# Tuning a minibinder against a factor XI Apple domain

The target is an Apple domain of human coagulation factor XI: CVTQLLKDTCFEGGDITTVFTPSAKYCQVVCTYHPRCLLFTFTAESPSEDPTRWFTCVLKDSVTETLPRVNRTAAISGYSFKQC

The starting design is a 93-residue minibinder: SAKELRKELKELKQEVLNQLKYIKKEAKKLSKEEKKIIDLVMEAVGLDLDEFEKKREELRKIAEGASKLNELIFQQYETFLMIMKKFEEEMNQ

Co-folded model of the target and the binder:
């Protein structure tokens, strides 16, 4: 059971949809209740002046339940509680 | 426990309020419609589930055919509604 949030980490690929959430913890809850979401990447703030890029929760699935990780400052990634 | 779920929901409500205040304060230019939907959702967060859900059609009409930001804020409203319903279901079990 993997519930730990991964600081400064972005999952690549697997995008289902993007939603606004106020935090990574909230993004994890949304992923948990989404029927297909297994993992996510959340970004709280961005240097972009476009507010649609702030507080983004990208919900993801993957047949292997894993995705490549890349280092990204201010991104927080994690896994759905479904696997618990 | 129901007590822990109510505490968690209260914290999530506060997080949503903080997020929307941040957007309203820090975005350089917001349209009238963007300011309106932000204010309405902030007001709605203080309501119980039944009253929160009643705002759905009003908010949908403001977001429909509007900016990307309005669509995301309305989607966040719908997501929060779903979470409130799930927490209420768990509290009743």
């Amino acid at each position: 059971c993997v519930t730990q949030l991964l600081k400064d980490t972005c999952f690549e690929g697997g995008d289902i949809t993007t939603v606004f959430t106020p935090s990574a913890k909230y993004c994890q809850v949304v992923c948990t209740y989404h029927p297909r979401c297994l993992l996510f990447t959340f970004t709280a703030e961005s240097p972009s002046e476009d507010p649609t890029r702030w507080f983004t929760c990208v919900l993801k699935d993957s047949v292997t339940e894993t995705l490549p990780r890349v280092n990204r400052t201010a991104a927080i990634s994690g896994y759905s509680f479904k696997q618990c | 426990s129901a007590k822990e779920l109510r505490k968690e929901l209260k914290e999530l409500k506060q997080e949503v309020l903080n997020q929307l205040k941040y957007i309203k304060k820090e975005a350089k230019k917001l349209s009238k419609e963007e300011k309106k939907i932000i204010d309405l959702v902030m007001e709605a967060v203080g309501l119980d589930l039944d009253e929160f859900e009643k705002k759905r059609e009003e908010l949908r009409k403001i977001a429909e055919g509007a900016s990307k930001l309005n669509e995301l804020i309305f989607q966040q409203y719908e997501t929060f509604l779903m979470i409130m319903k799930k927490f209420e279901e768990e509290m009743n079990q």

The site is rich in aromatic rings. Target Phe20, Pro22 and Phe55 lie in the middle, flanked by a helix bearing Lys25, Tyr26, Val29, Val30 and Tyr33, and by the stretch from Glu49 to Trp54. The binder meets this surface mainly with helices 1 and 4. All structures and outcomes here are computed predictions, untested by experiment.

## 1. Leu72→Tyr

Against the target, the Leu72→Tyr variant is predicted to perform better than the starting design. On binder helix 4, leucine rests against target Phe20 and Thr52. Tyrosine keeps both, reaches target Pro51, and hydrogen-bonds to the target backbone at Pro51 and Trp54. Those polar anchors probably explain the gain, and this becomes the running best.

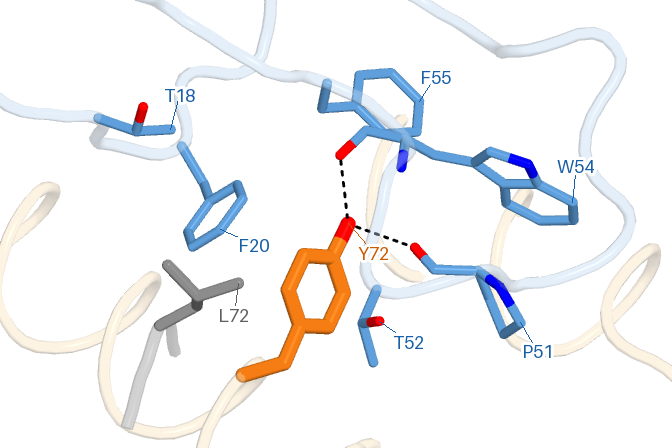
Leu72→Tyr near target Phe20, Pro51, Thr52 and Trp54, with the old side chain gray, the new one orange and target residues blue. Only one of the repeated predictions is pictured each time, with dashes for its possible hydrogen bonds; some don't hold up in repeat predictions, and the text doesn't count them.

## 2. Ile37→Tyr and Thr79→His

As I read the prediction, Ile37→Tyr with Thr79→His is a large loss for binding. Binder Ile37, on helix 2, has no stable target contact, while Thr79, on helix 4, grazes target Val19, Phe20, Thr21 and Val30. The variant cannot be placed reliably. Histidine may crowd the interface, but either change could be responsible.

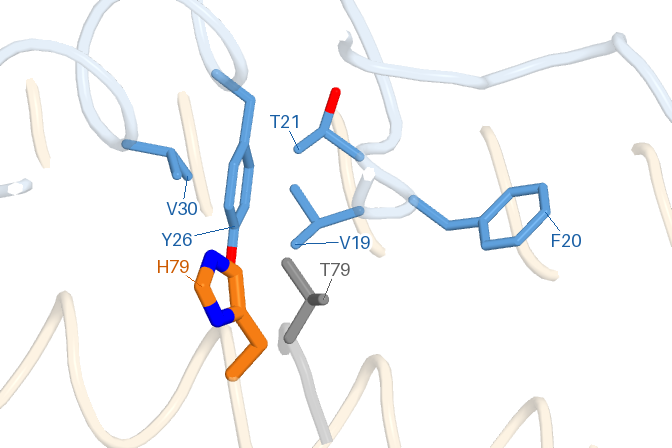
Thr79→His near target Val19, Phe20, Thr21 and Val30.

## 3. Tyr72→Met and Gln76→Leu

With Tyr72→Met and Gln76→Leu, predicted binding deteriorates relative to the running best. Both new side chains still touch target Phe20, but methionine has no hydroxyl, and the bonds to the target backbone disappear. That is a plausible cost, though the leucine's share is unknown.

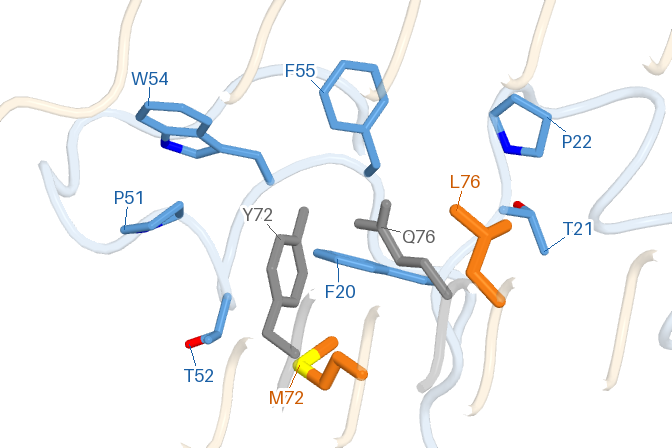
Tyr72→Met and Gln76→Leu near target Phe20, Pro51, Thr52 and Trp54.

## 4. Glu8→Thr and Thr79→Asn

The variant with Glu8→Thr and Thr79→Asn is predicted to outperform the running best. Position 8, on binder helix 1, trades a salt bridge with target Lys25 for a glancing contact, and Asn79 only brushes target Val19, Tyr26 and Val30. Meanwhile, binder Leu12, Glu15 and Val16 gain packing against target Lys25, Ser23 and Tyr26, respectively. Helix 1 may sit better, but neither change can be credited alone. Both are carried forward.

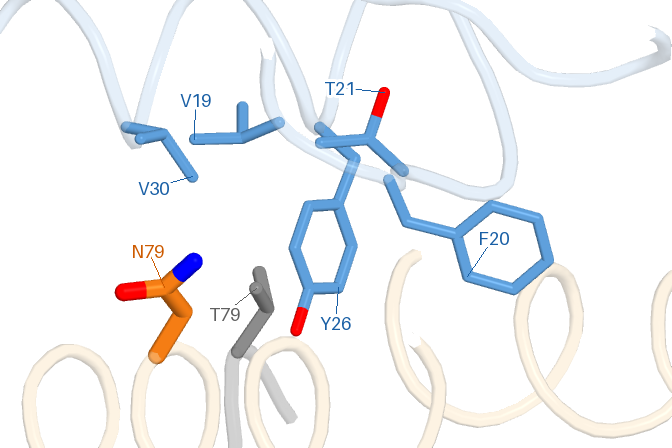
Thr79→Asn near target Val19, Tyr26 and Val30.

## 5. Glu11→Asp and Asn79→Lys

The way I see it, Glu11→Asp with Asn79→Lys is a major loss for predicted binding. No dependable complex emerges. The shorter aspartate may miss the salt bridge that binder Glu11 makes with target Lys25, while lysine would bring a long, charged chain toward target Val19 and Val30.

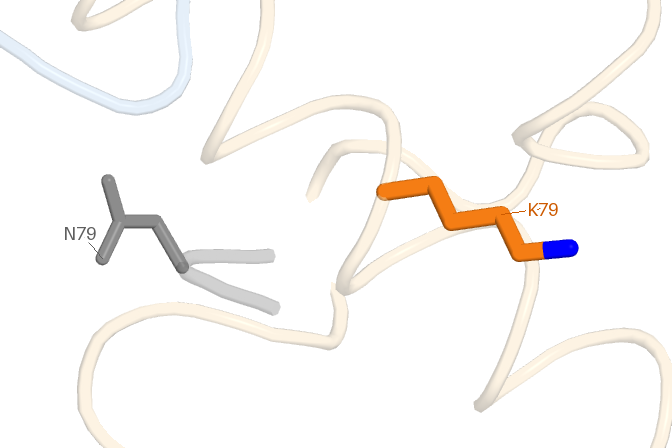
Asn79→Lys, with the old binder laid onto the new pose and no target residue close enough to draw.

## 6. Leu12→Ile

For Leu12→Ile, modelled binding weakens relative to the running best. On binder helix 1, leucine lies against target Lys25 and Tyr26, whereas isoleucine keeps only Tyr26. Both are hydrophobic and equal in size, so shape seems to matter: branching nearer the backbone probably spoils the fit.

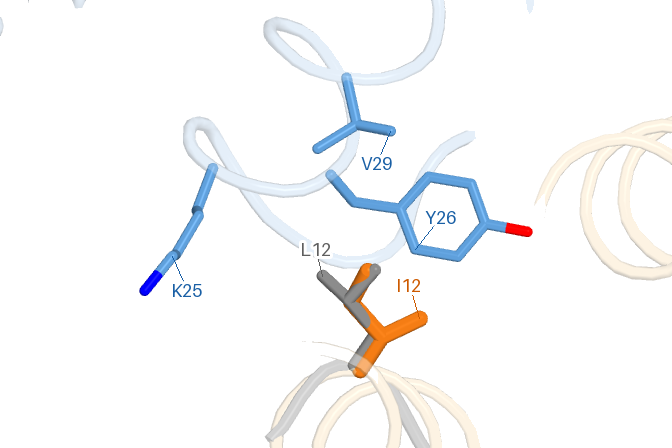
Leu12→Ile near target Lys25, Tyr26 and Val29.

## 7. Leu12→Glu

The Leu12→Glu variant is predicted to fare far worse than the running best. Glutamate might seem a natural partner for target Lys25, yet no convincing bound arrangement results. I suspect this position needs nonpolar contact with the lysine's hydrocarbon stem and the ring of target Tyr26, where burying a charge would be costly.

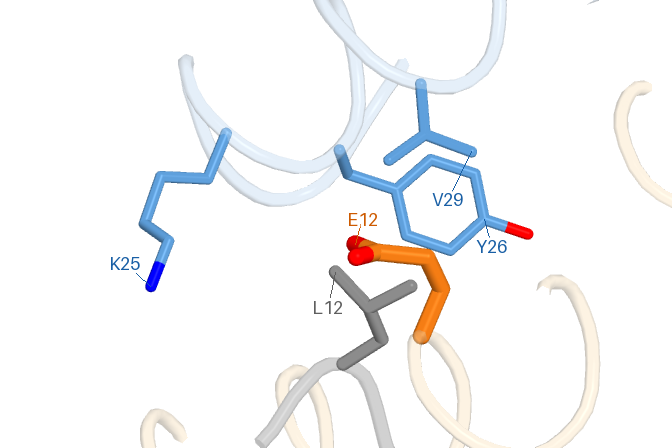
Leu12→Glu near target Lys25, Tyr26 and Val29.

## 8. Glu90→Pro

I read Glu90→Pro as a loss for predicted binding. Near the end of binder helix 4, glutamate hydrogen-bonds to target Tyr33, while proline makes no lasting contact. Binder Phe87 also loses its hold on that ring, perhaps because proline distorts the helix.

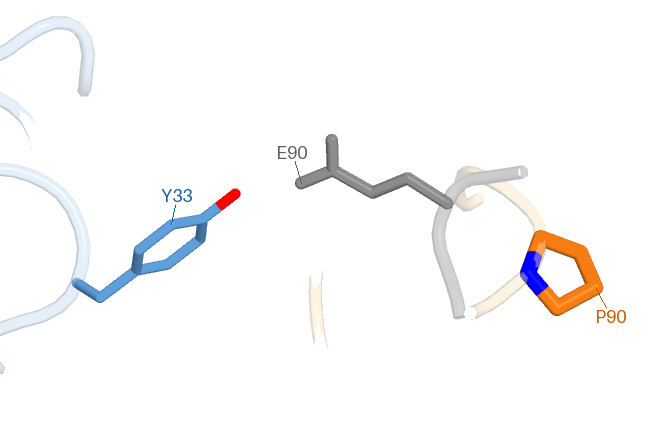
Glu90→Pro near target Tyr33.

## 9. Tyr72→Leu and Phe80→Leu

With Tyr72→Leu and Phe80→Leu, predicted binding stays about the same. In the running best, binder Tyr72 no longer shows its bonds to the target backbone, and leucine covers target Phe20 and Thr52 just as it does. Binder Leu80 still leans on target Tyr26, though a backbone hydrogen bond is lost. Smaller hydrophobes appear sufficient, but the pair is not kept.

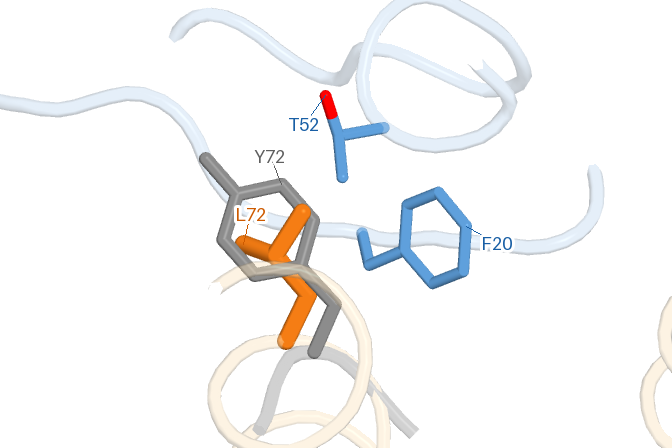
Tyr72→Leu near target Phe20 and Thr52.

## 10. Gln19→Leu and Ala27→Lys

The variant with Gln19→Leu and Ala27→Lys is computed to perform much worse than the running best. On binder helix 1, Gln19 spans target Phe20, Pro22 and Phe55, and leucine loses Phe20. In the following loop, Ala27 skims target Pro51 and Trp54, whereas lysine finds no steady partner. Thinner central packing may contribute, although the two effects cannot be separated.

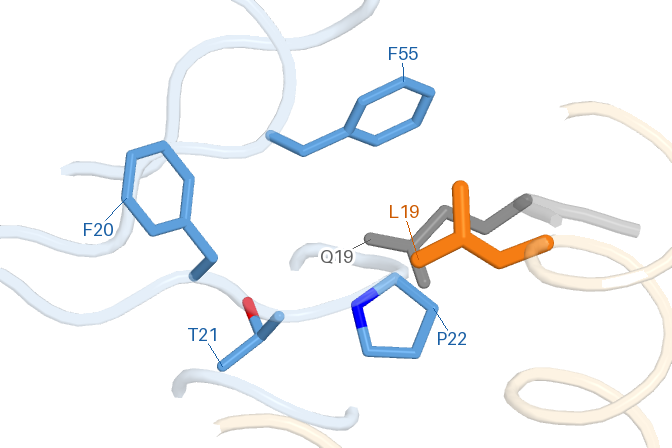
Gln19→Leu near target Phe20, Pro22 and Phe55.

## 11. Tyr72→Met and Gln76→Leu

When Tyr72→Met and Gln76→Leu are made in the current running best, modelled binding is essentially unchanged. Methionine retains target Phe20 and Thr52, while Leu76 loosens contact with Phe20 and loses a backbone hydrogen bond with target Tyr26. The pair may cost less than in variant 3 because binder Tyr72 now has no hydrogen bonds to give up. The running best stands.

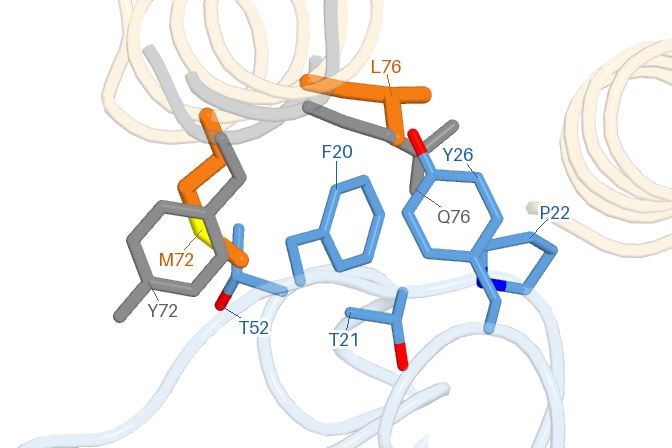
Tyr72→Met and Gln76→Leu near target Phe20, Pro22, Tyr26 and Thr52.

## 12. Glu26→Lys and Tyr72→Leu

To my eye, Glu26→Lys with Tyr72→Leu is a slight gain for predicted binding. At the end of binder helix 1, lysine lies against target Trp54 as glutamate does, and Leu72 keeps target Phe20 and Thr52. Binder Ile23 also picks up Trp54, which may account for the small edge. Both changes enter the running best.

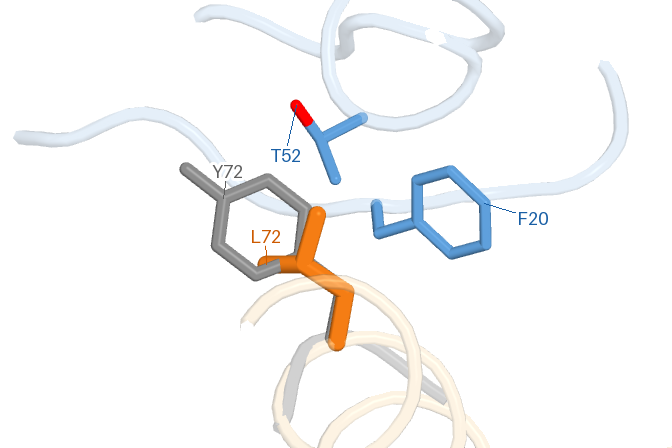
Tyr72→Leu near target Phe20 and Thr52.

## 13. Lys68→Tyr and Lys86→Val

The variant with Lys68→Tyr and Lys86→Val is predicted to perform on par with the running best. These helix 4 positions keep their respective target partners, Thr52 and Tyr33, suggesting that neither depends on a positive charge. The changes are not retained.

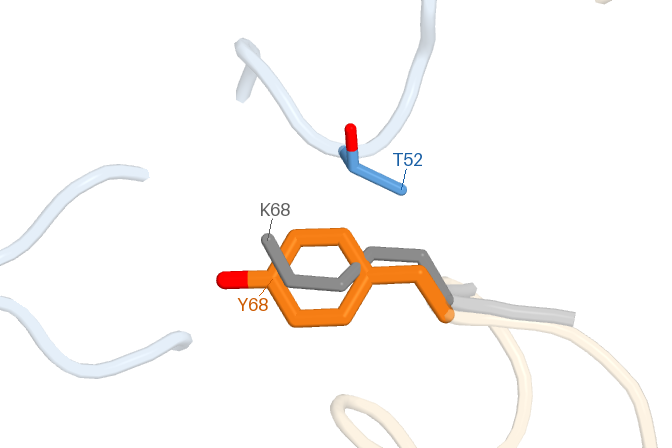
Lys68→Tyr near target Thr52.

## 14. Leu69→Tyr and Gln76→Glu

I take Leu69→Tyr with Gln76→Glu as a heavy loss for predicted binding. On binder helix 4, tyrosine adds target Phe20 to leucine's contacts with Pro51 and Thr52. Glutamate stays on Phe20 but loses the backbone hydrogen bond with target Tyr26, and binder Glu11 and Leu12 let go of target Lys25. Since Leu76 loses that bond without net penalty in variant 11, I suspect the charge beside an aromatic ring, or the bulk at 69.

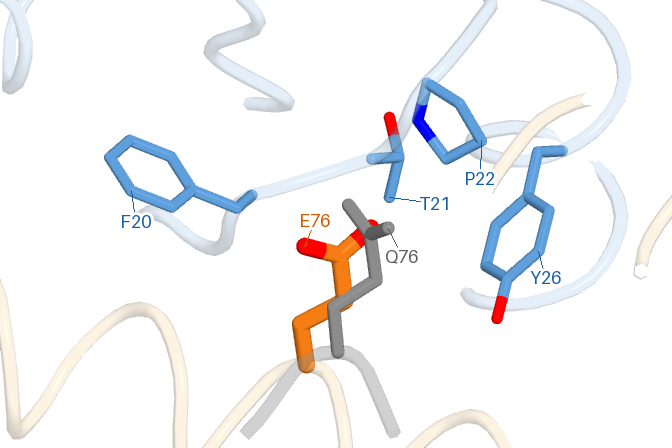
Gln76→Glu near target Phe20, Pro22 and Tyr26.

## 15. Tyr22→Leu and Lys86→Phe

With Tyr22→Leu and Lys86→Phe, computed binding holds roughly level. On binder helix 1, leucine keeps target Phe55 but gives up Trp54, while Phe86 takes over lysine's contact with target Tyr33. A new salt bridge from binder Lys26 to target Glu45 may offset the lost packing. Neither change is carried forward.

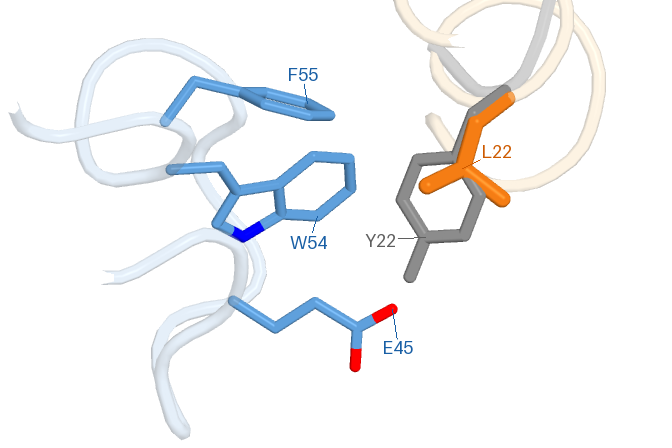
Tyr22→Leu near target Glu45, Trp54 and Phe55.

## What this target wants

The overall best is variant 12, predicted to bind far better than the start: SAKELRKTLKELKQEVLNQLKYIKKKAKKLSKEEKKIIDLVMEAVGLDLDEFEKKREELRKIAEGASKLNELIFQQYENFLMIMKKFEEEMNQ

It carries Glu8→Thr, Glu26→Lys and Thr79→Asn, with position 72 back at leucine.

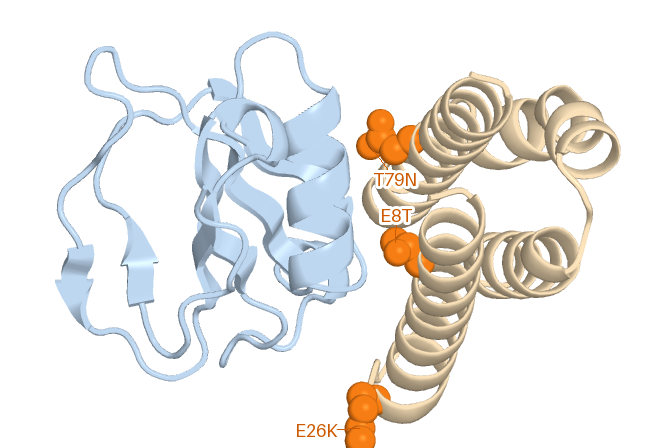
The final complex, with the target pale blue, the binder pale orange and side chains that differ from the start as orange spheres.

The predictions favor two helices covering the target's aromatic rings, with mostly uncharged side chains in the middle. On binder helix 1, that means leucine at 12 against target Lys25 and Tyr26, with Glu11 pairing with the lysine. Binder Gln19 and Ile23 cover target Phe20 and Phe55, and Ile23 and Lys26 meet target Trp54.

On binder helix 4, they favor a hydrophobic or aromatic residue at 72 over target Phe20 and Thr52, a neutral one at 76, a small polar one at 79, a hydrophobe at 80 against target Tyr26, and glutamate at 90 for target Tyr33. Binder positions 22, 68 and 86 appear more forgiving.

The clearest things to avoid are glutamate or isoleucine at 12 and proline at 90. Histidine or lysine at 79, glutamate at 76 and leucine at 19 are also suspect, though each appears only alongside another change.